Researcher: The target is inosine-5'-monophosphate dehydrogenase from Methanocella, possibly just one domain of it, and the binder is a 74-residue minibinder.

Target sequence: MKIKDIMTKEIACVDASSTAADAAKKMKDQNVGTVMIIDQNQLKGMVTDRAITTKAVAENKDPRSLPVTDIMTKDVIGCSEEDDVFDALKTMGENKVRRLPVVNDRDQLVGVISMADIAGQMRSGIDSMFDEMSKATR

Starting design: SNGNFTDEEIIIEIALALLRHGDRIIPGKPFDKEKLKKEIFEELKEKGIEVDEKKKDALFNYIVRLVEEAMAAQ

Predicted structure:
């Protein structure tokens, strides 16, 4: 099963010229804790709500004038849309992250894949298996 | 058990454990499934994850098959 078949294509992102307040607003509007930072469709980094709290608010910086590039994580671990979902899961486990940005062969951000997405795909097969076991005990 | 783990979390932890032992899973070659199963569920237990004995075989066999199929497709 390829990542592109199950990934979330709606991506919470802001442009690299954005502020921490812009990123926080995106988080609020889309009910997410992480926002990708892009420039000309290229993935440049990511910002979390924890980064805004600890690097802006806790340091008495005005989020409305603080560039996201000053607080973003630049070394974003990601995966290719052509990869198998278990390759993504292995990467998540090794790096202790629960989601990865997904890029195409042109290094453009095309989606996000999560452990929850992968578990949801596996769960339907597991639920069917337990339903068959329940019928066998009748 | 502590009862704080969803079915999806348990599935993911089994899959992650299998992937850590991926060098022992060679498509088309036999391996000691019973030994690997015991090791994986002991690792989960050390993390505080207890799986109903009735479910262990079914979960392991299903998830290991998915991992084998994924490795064979590469």
């Amino acid at each position: 099963m390829k990542i592109k078949d199950i990934m979330t294509k709606e991506i919470a992102c802001v442009d690299a010229s954005s502020t921490a307040a812009d990123a926080a607003k995106k988080m609020k509007d889309q009910n997410v804790g992480t926002v990708m930072i892009i420039d000309q469709n290229q993935l440049k980094g990511m910002v979390t709500d924890r980064a805004i709290t600890t690097k802006a608010v806790a340091e008495n910086k005005d989020p409305r004038s603080l560039p996201v590039t000053d607080i973003m994580t630049k070394d974003v671990i990601g995966c290719s849309e052509e990869d198998d979902v278990f390759d993504a899961l292995k990467t998540m486990g090794e790096n202790k992250v629960r989601r990865l940005p997904v890029v195409n062969d042109r290094d453009q951000l095309v989606g996000v894949i999560s452990m929850a997405d992968i578990a949801g795909q596996m769960r339907s097969g597991i639920d069917s298996m337990f339903d068959e076991m329940s019928k066998a005990t009748r | 058990s502590n009862g704080n783990f969803t079915d999806e979390e348990i599935i993911i932890e089994i899959a992650l454990a299998l992937l850590r032992h991926g060098d022992r899973i060679i498509p088309g070659k036999p391996f000691d499934k019973e030994k690997l199963k015991k090791e994986i569920f002991e690792e989960l237990k050390e993390k505080g994850i207890e799986v109903d004995e009735k479910k262990k075989d079914a979960l392991f066999n299903y998830i290991v098959r998915l991992v084998e199929e994924a490795m064979a497709a590469q």

How does the starting design sit?

Modeller: Every structure and binding outcome here is a computational estimate, and none has been measured. The binder lays its first and third helices against a helical, largely nonpolar surface. From helix 1, I12, L16 and L19 cover the area around the target's L89, I11 meets the target's M122, R123 and I126, and E8 forms a salt bridge with R123. Helix 3 runs from the target's F130 and M129 past I126 to F86, and the binder's last residue, Q74, hydrogen bonds to the target's D87.

Researcher: What does L16K do in helix 1?

Modeller: It is predicted to be harmful. The leucine rests against the target's L89 and M115, and with lysine the binder cannot be placed reliably. The likely cost is pushing a charged group, which prefers water, against nonpolar side chains.

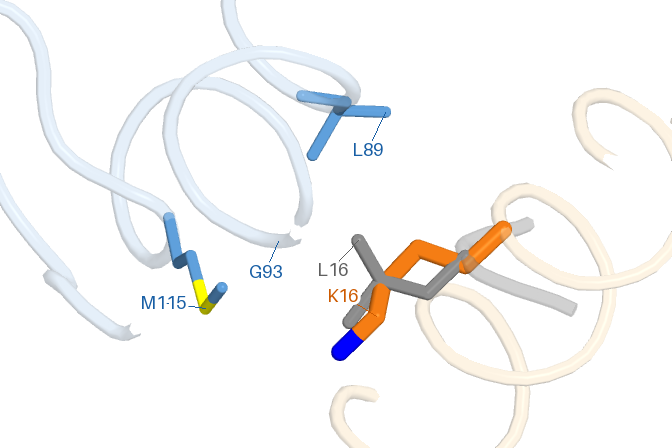
Close-up of L16K, with the old side chain in gray, the new one in orange and the target's L89, G93 and M115 in blue. The close-ups each come from a single predicted structure, whose polar contacts are dashed; the description keeps to bonds found in a majority of the models.

Researcher: And A70P, near the end of helix 3?

Modeller: The calculation disfavors it. Alanine touches the target's F86, while the proline candidate has no dependable binding arrangement. Proline lacks the backbone hydrogen that a helix uses for bonding, so it may distort this stretch.

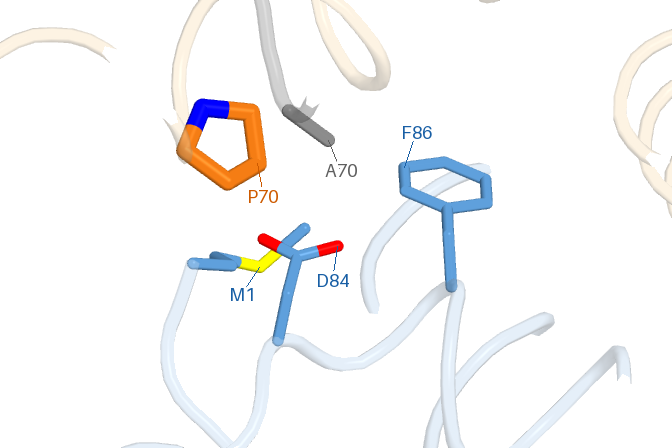
A70P is shown with the target's M1, D84 and F86.

Researcher: How does A15G in helix 1 fare?

Modeller: Predicted affinity is lower. The alanine only grazes the target's F86, L89 and M122, yet glycine leaves the binder's position uncertain. Such light contact explains little, but glycine's flexibility could loosen the helix.

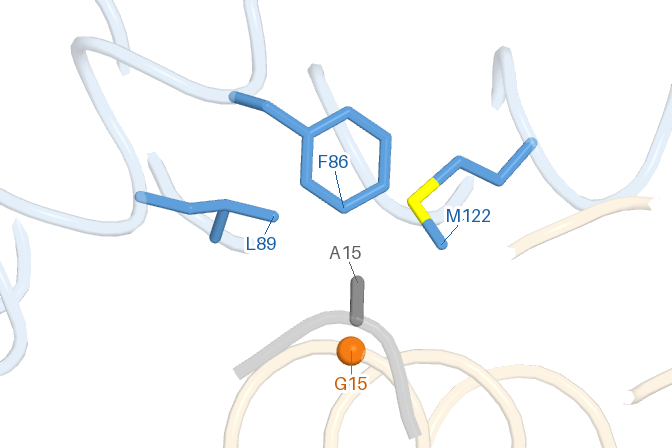
A15G appears beside the target's F86, L89 and M122.

Researcher: What about N2S in the opening loop together with Y62F in helix 3?

Modeller: The pair is disfavored by the calculation. The binder's N2 has no consistent partner on the target, whereas Y62 lies across the target's G125, I126 and M129. With both changed, no convincing complex emerges. Losing the tyrosine hydroxyl is a plausible cause, but this candidate cannot separate the two changes.

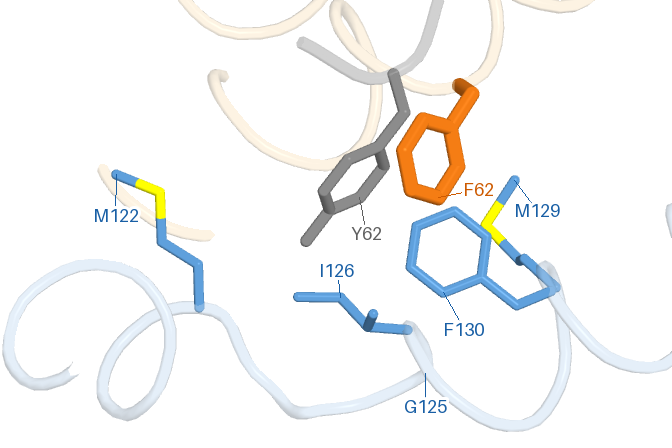
Y62F is drawn with target residues including G125, I126 and M129.

Researcher: What happens with E8D in helix 1?

Modeller: Predicted affinity is higher, and this becomes the best design so far. Glutamate packs against the target's A119 and R123 and pairs with the arginine's charge. Aspartate keeps the A119 contact and the salt bridge but no longer packs along R123. Being one carbon shorter, it may make the same charge pair while giving up less freedom of movement.

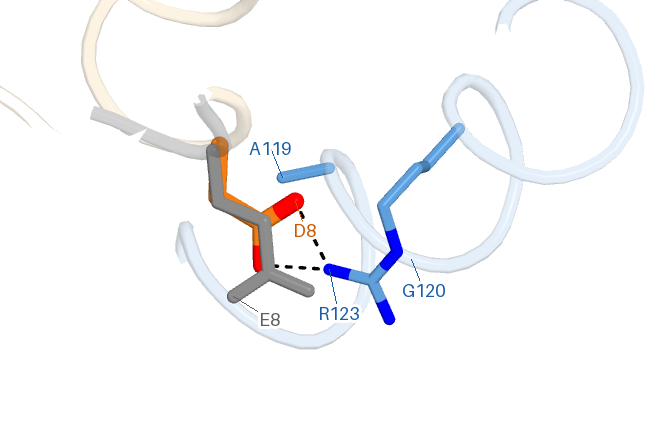
E8D is shown near the target's A119, G120 and R123.

Researcher: With D8 carried forward, what does A58I do in helix 3?

Modeller: It is predicted to be harmless but brings no clear gain, so alanine stays. Alanine touches the target's M129, and isoleucine also reaches F130 and M133. The chemistry suits that nonpolar patch, and the contacts don't explain the lack of benefit.

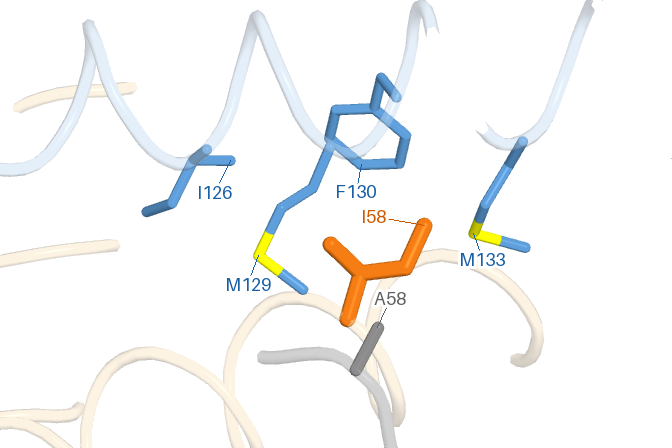
A58I appears with the target's I126, M129, F130 and M133.

Researcher: And Y62E, one turn along?

Modeller: That change is predicted to be harmful. In the best design so far, tyrosine covers the target's G125 and I126, while glutamate contacts I126 and M129. A broad ring probably fits over the glycine better, and a carboxylate finds no complementary charge among these neighbors.

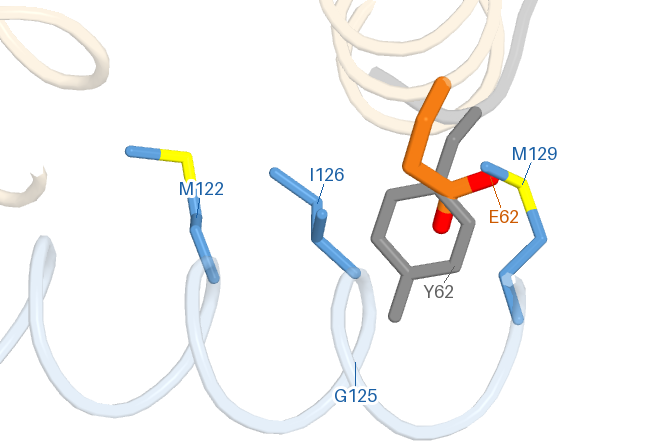
Y62E is drawn against the target's M122, G125, I126 and M129.

Researcher: How about D7L, early in helix 1?

Modeller: The calculation favors it, so L7 joins D8 in the best design so far. Aspartate makes no lasting contact, whereas leucine reaches the target's R123, I126 and F130, although the binder's I11 loses touch with R123. Leucine seems to extend the nonpolar face of the helix over more of the target.

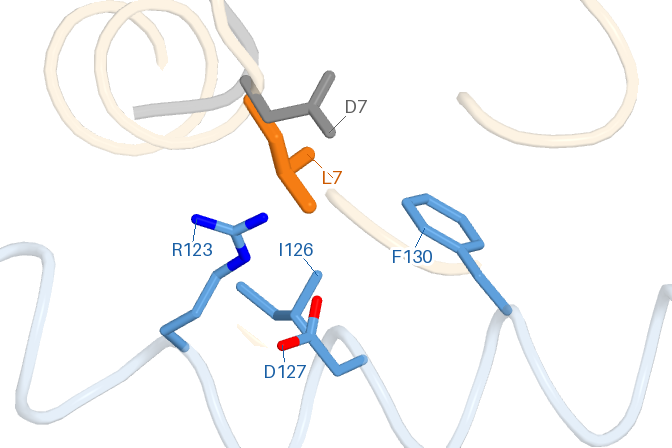
D7L is shown with the target's R123, I126, D127 and F130.

Researcher: What does V67E do in helix 3?

Modeller: It lowers predicted affinity. Both side chains touch the target's F86. Elsewhere, the binder's I11 regains the target's R123, and L7 loses the target's I126. A charge at this spot is probably a poorer neighbor for the phenyl ring than valine's methyl groups.

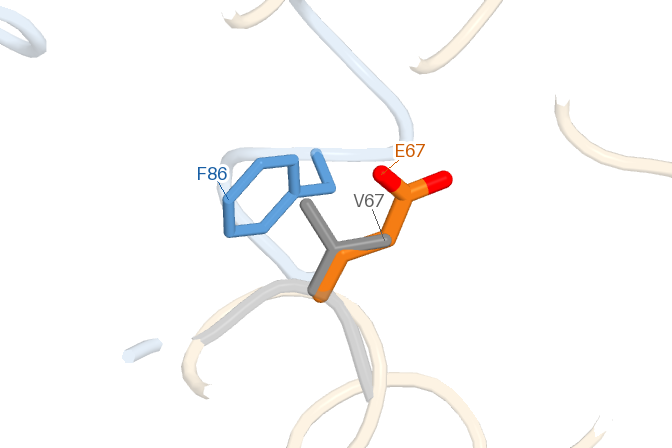
V67E appears next to the target's F86.

Researcher: And K55L, toward the start of that helix?

Modeller: It is disfavored by the calculation. Leucine meets the target's F130 just as lysine does. However, the binder's L7 comes away from the target's I126 and F130, while I11 picks up the target's R123. The more hydrophobic residue thus finds no new partner and may disturb packing nearby.

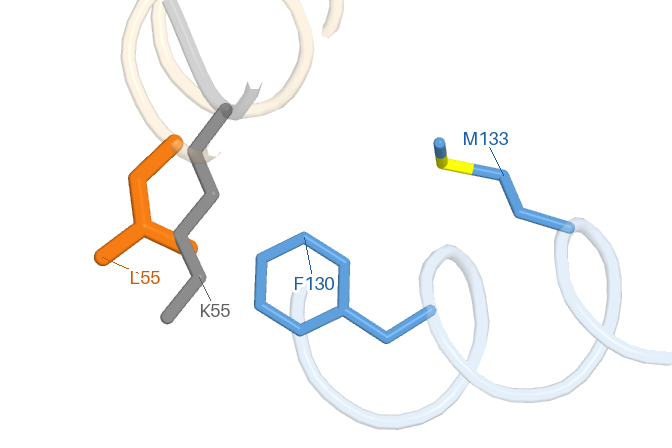
K55L is drawn with the target's F130 and M133.

Researcher: What is the outcome for I63Y, in the middle of helix 3?

Modeller: Predicted affinity is far lower. Isoleucine only brushes the target's I126 in the best design so far, but the tyrosine candidate has no trustworthy placement. One possibility is that the large ring crowds the binder's own core or the seam between the proteins.

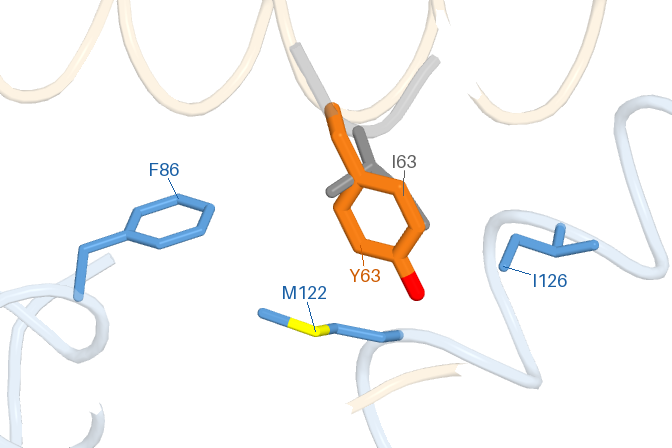
I63Y is shown among the target's F86, M122 and I126.

Researcher: Back at position 70, what about A70F?

Modeller: Predicted affinity is about the same, and alanine is retained. Phenylalanine keeps the contact with the target's F86 and adds D84 and D87, while the binder's L7 loses the target's I126. There appears to be room for a ring, though acidic neighbors may offer it little.

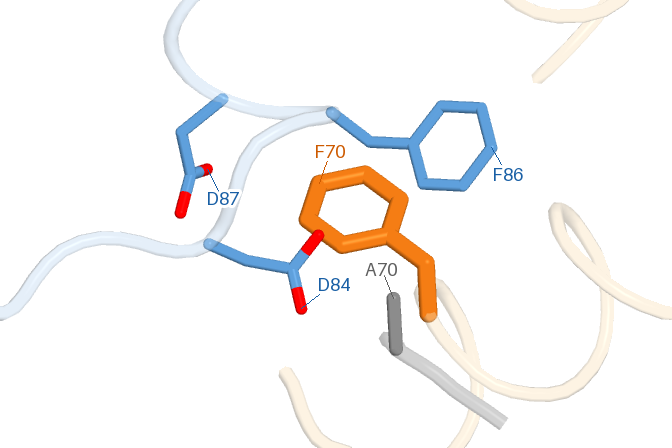
A70F appears with the target's D84, F86 and D87.

Researcher: How does L59Q in helix 3 turn out?

Modeller: It is predicted to be very harmful. Leucine sits against the target's I126 and F130, and with glutamine the complex is no longer well defined. An amide in that greasy patch would probably shed water without finding replacement hydrogen bonds.

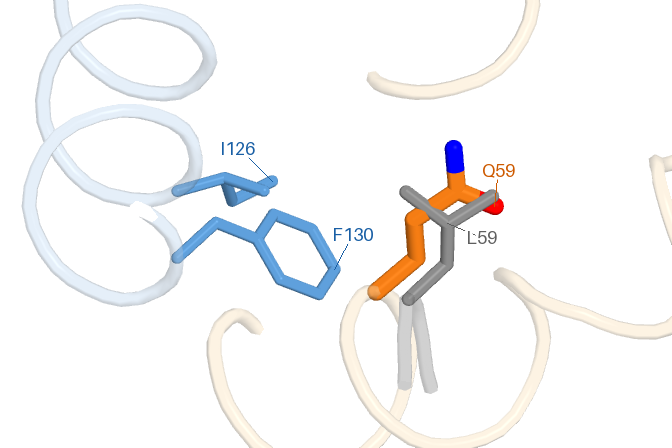
L59Q is drawn beside the target's I126 and F130.

Researcher: And A70E?

Modeller: The calculation strongly disfavors it. Glutamate still touches the target's F86 and gains a hydrogen bond to the backbone of the target's M1, but it also presses close to the target's D84. Since bulky phenylalanine is tolerated here, repulsion between the negative charges is a likelier explanation than size.

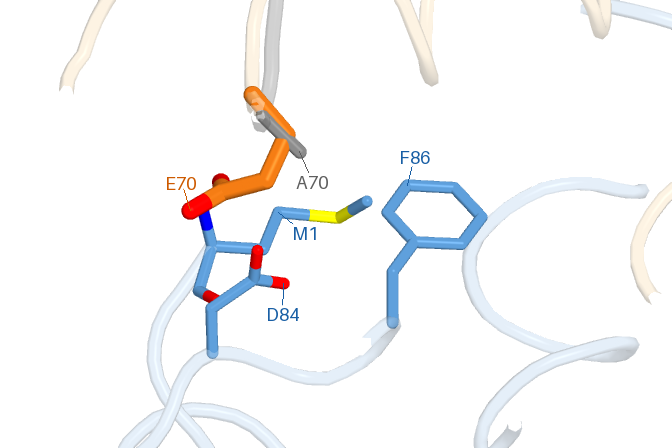
A70E is shown near the target's M1, D84 and F86.

Researcher: What happens when L7E in helix 1 comes with K54E in helix 3?

Modeller: Together they lower predicted affinity. At position 7, glutamate makes a salt bridge with the target's R123, but it gives up leucine's contacts with I126 and F130 and lies near the negative D127. At position 54, a faint contact with the target's M133 disappears. The binder's I11 and A58 gain the target's R123 and F130, respectively. A cost from placing an acid at position 7 would agree with the D7L result, though K54E may also contribute.

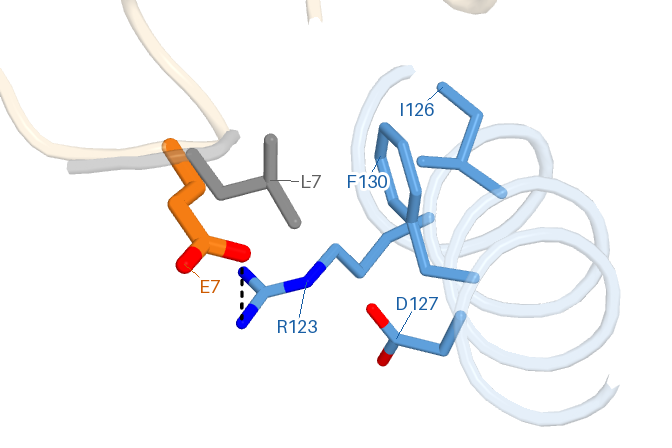
L7E appears with the target's R123, I126, D127 and F130.

Researcher: What about I11V in helix 1?

Modeller: It is predicted to be harmful. Both residues touch the target's M122 and I126, so the partners alone don't account for it. Valine has one carbon fewer and may fill the space less snugly.

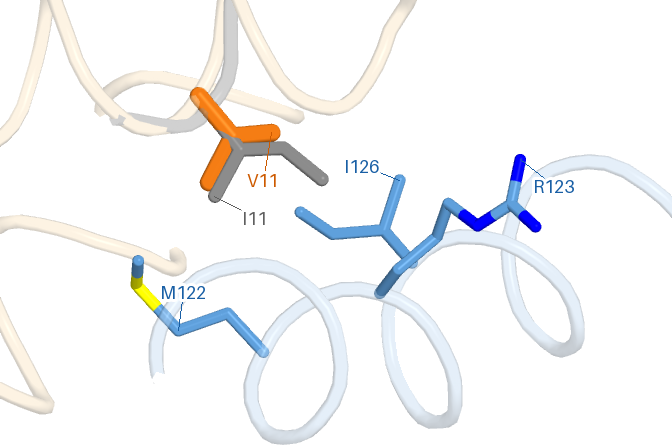
I11V is drawn with the target's M122, R123 and I126.

Researcher: How do L66E and V67I fare together in helix 3?

Modeller: The pair is predicted to be helpful, and both enter the best design so far. Leucine at 66 touches the target's F86 and M122, while glutamate keeps only F86. Isoleucine at 67 stays on F86 as valine does, and the binder's L7 loses the target's I126. These contacts don't explain the gain. Isoleucine might cover the ring more fully, and glutamate might turn its charge toward water, but neither change can be credited alone.

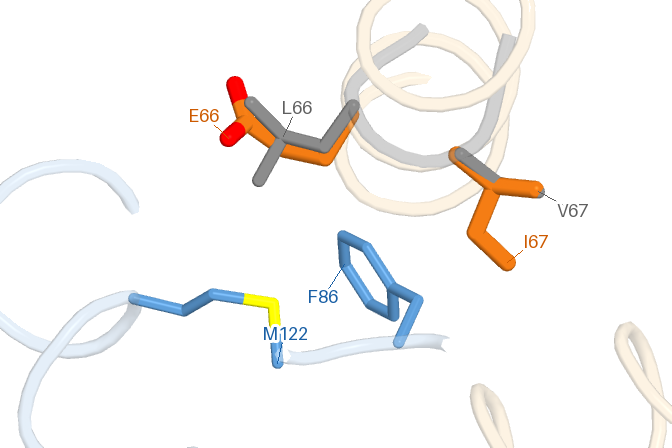
L66E and V67I are shown with the target's F86 and M122.

Researcher: What does A58I do on this background?

Modeller: The calculation is again indifferent, so alanine remains. Here alanine already touches the target's M129 and M133, and isoleucine adds F130. The binder's Y62 and E66 both gain the target's M122, while Q74 loses its hydrogen bond to the target's D87. The gains and the loss may offset each other.

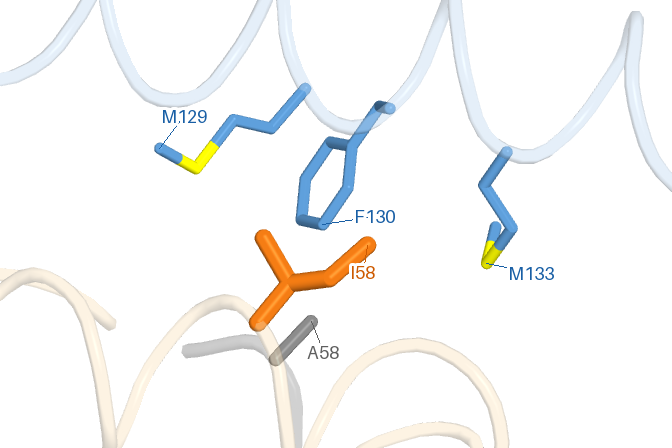
A58I appears beside the target's M129, F130 and M133.

Researcher: And I12W in helix 1?

Modeller: Predicted affinity falls sharply. Isoleucine nestles among the target's L89, M115, I118 and A119, and tryptophan leaves no credible bound arrangement. Its double ring is probably too large for that pocket, despite being hydrophobic.

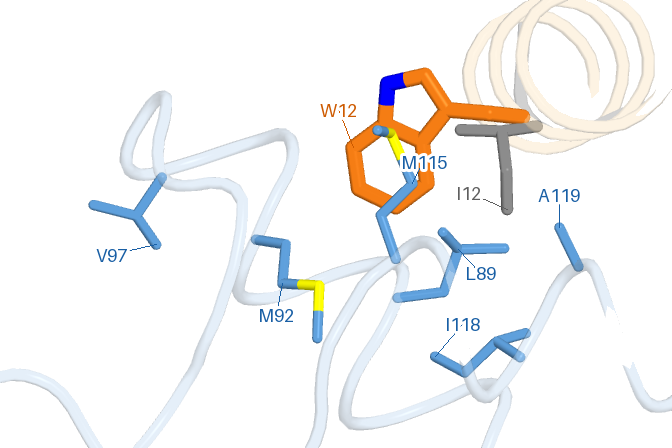
I12W is drawn among target residues including L89, M115, I118 and A119.

Researcher: Which design is best overall?

Modeller: It is the candidate carrying D7L, E8D, L66E and V67I. The calculation favors it far above the start, and its interface is predicted with confidence.

Final design: SNGNFTLDEIIIEIALALLRHGDRIIPGKPFDKEKLKKEIFEELKEKGIEVDEKKKDALFNYIVREIEEAMAAQ

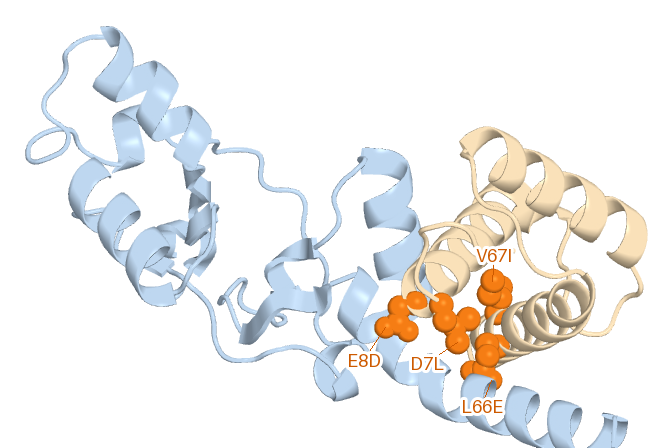
The whole final complex is shown with the target in pale blue, the binder in pale orange and the side chains that differ from the start as orange spheres.

Researcher: So what does this target want from a binder?

Modeller: The predictions favor a closely fitted nonpolar face with a salt bridge beside it. On binder helix 1, that means leucine at 7 near the target's F130, aspartate at 8 paired with the target's R123, and isoleucine at 11 against the target's M122 and I126. The binder's I12 and L16 suit the patch around the target's L89 and M115, with L19 continuing toward F86.

On helix 3, they favor leucine at 59 against the target's I126 and F130, tyrosine at 62 over the target's G125, and the combination of E66 and I67 beside the target's F86. Lysine is preferred to leucine at 55, and alanine suffices at 58 and 70, where the larger nonpolar residues add contacts without a predicted gain.

The predictions argue against lysine at binder position 16, glutamine at 59, and acids at 7, 62, 67 and especially 70, next to the target's D84. They also disfavor large rings at 12 and 63, a shorter side chain at 11, and residues that tend to weaken helices, such as glycine at 15 or proline at 70.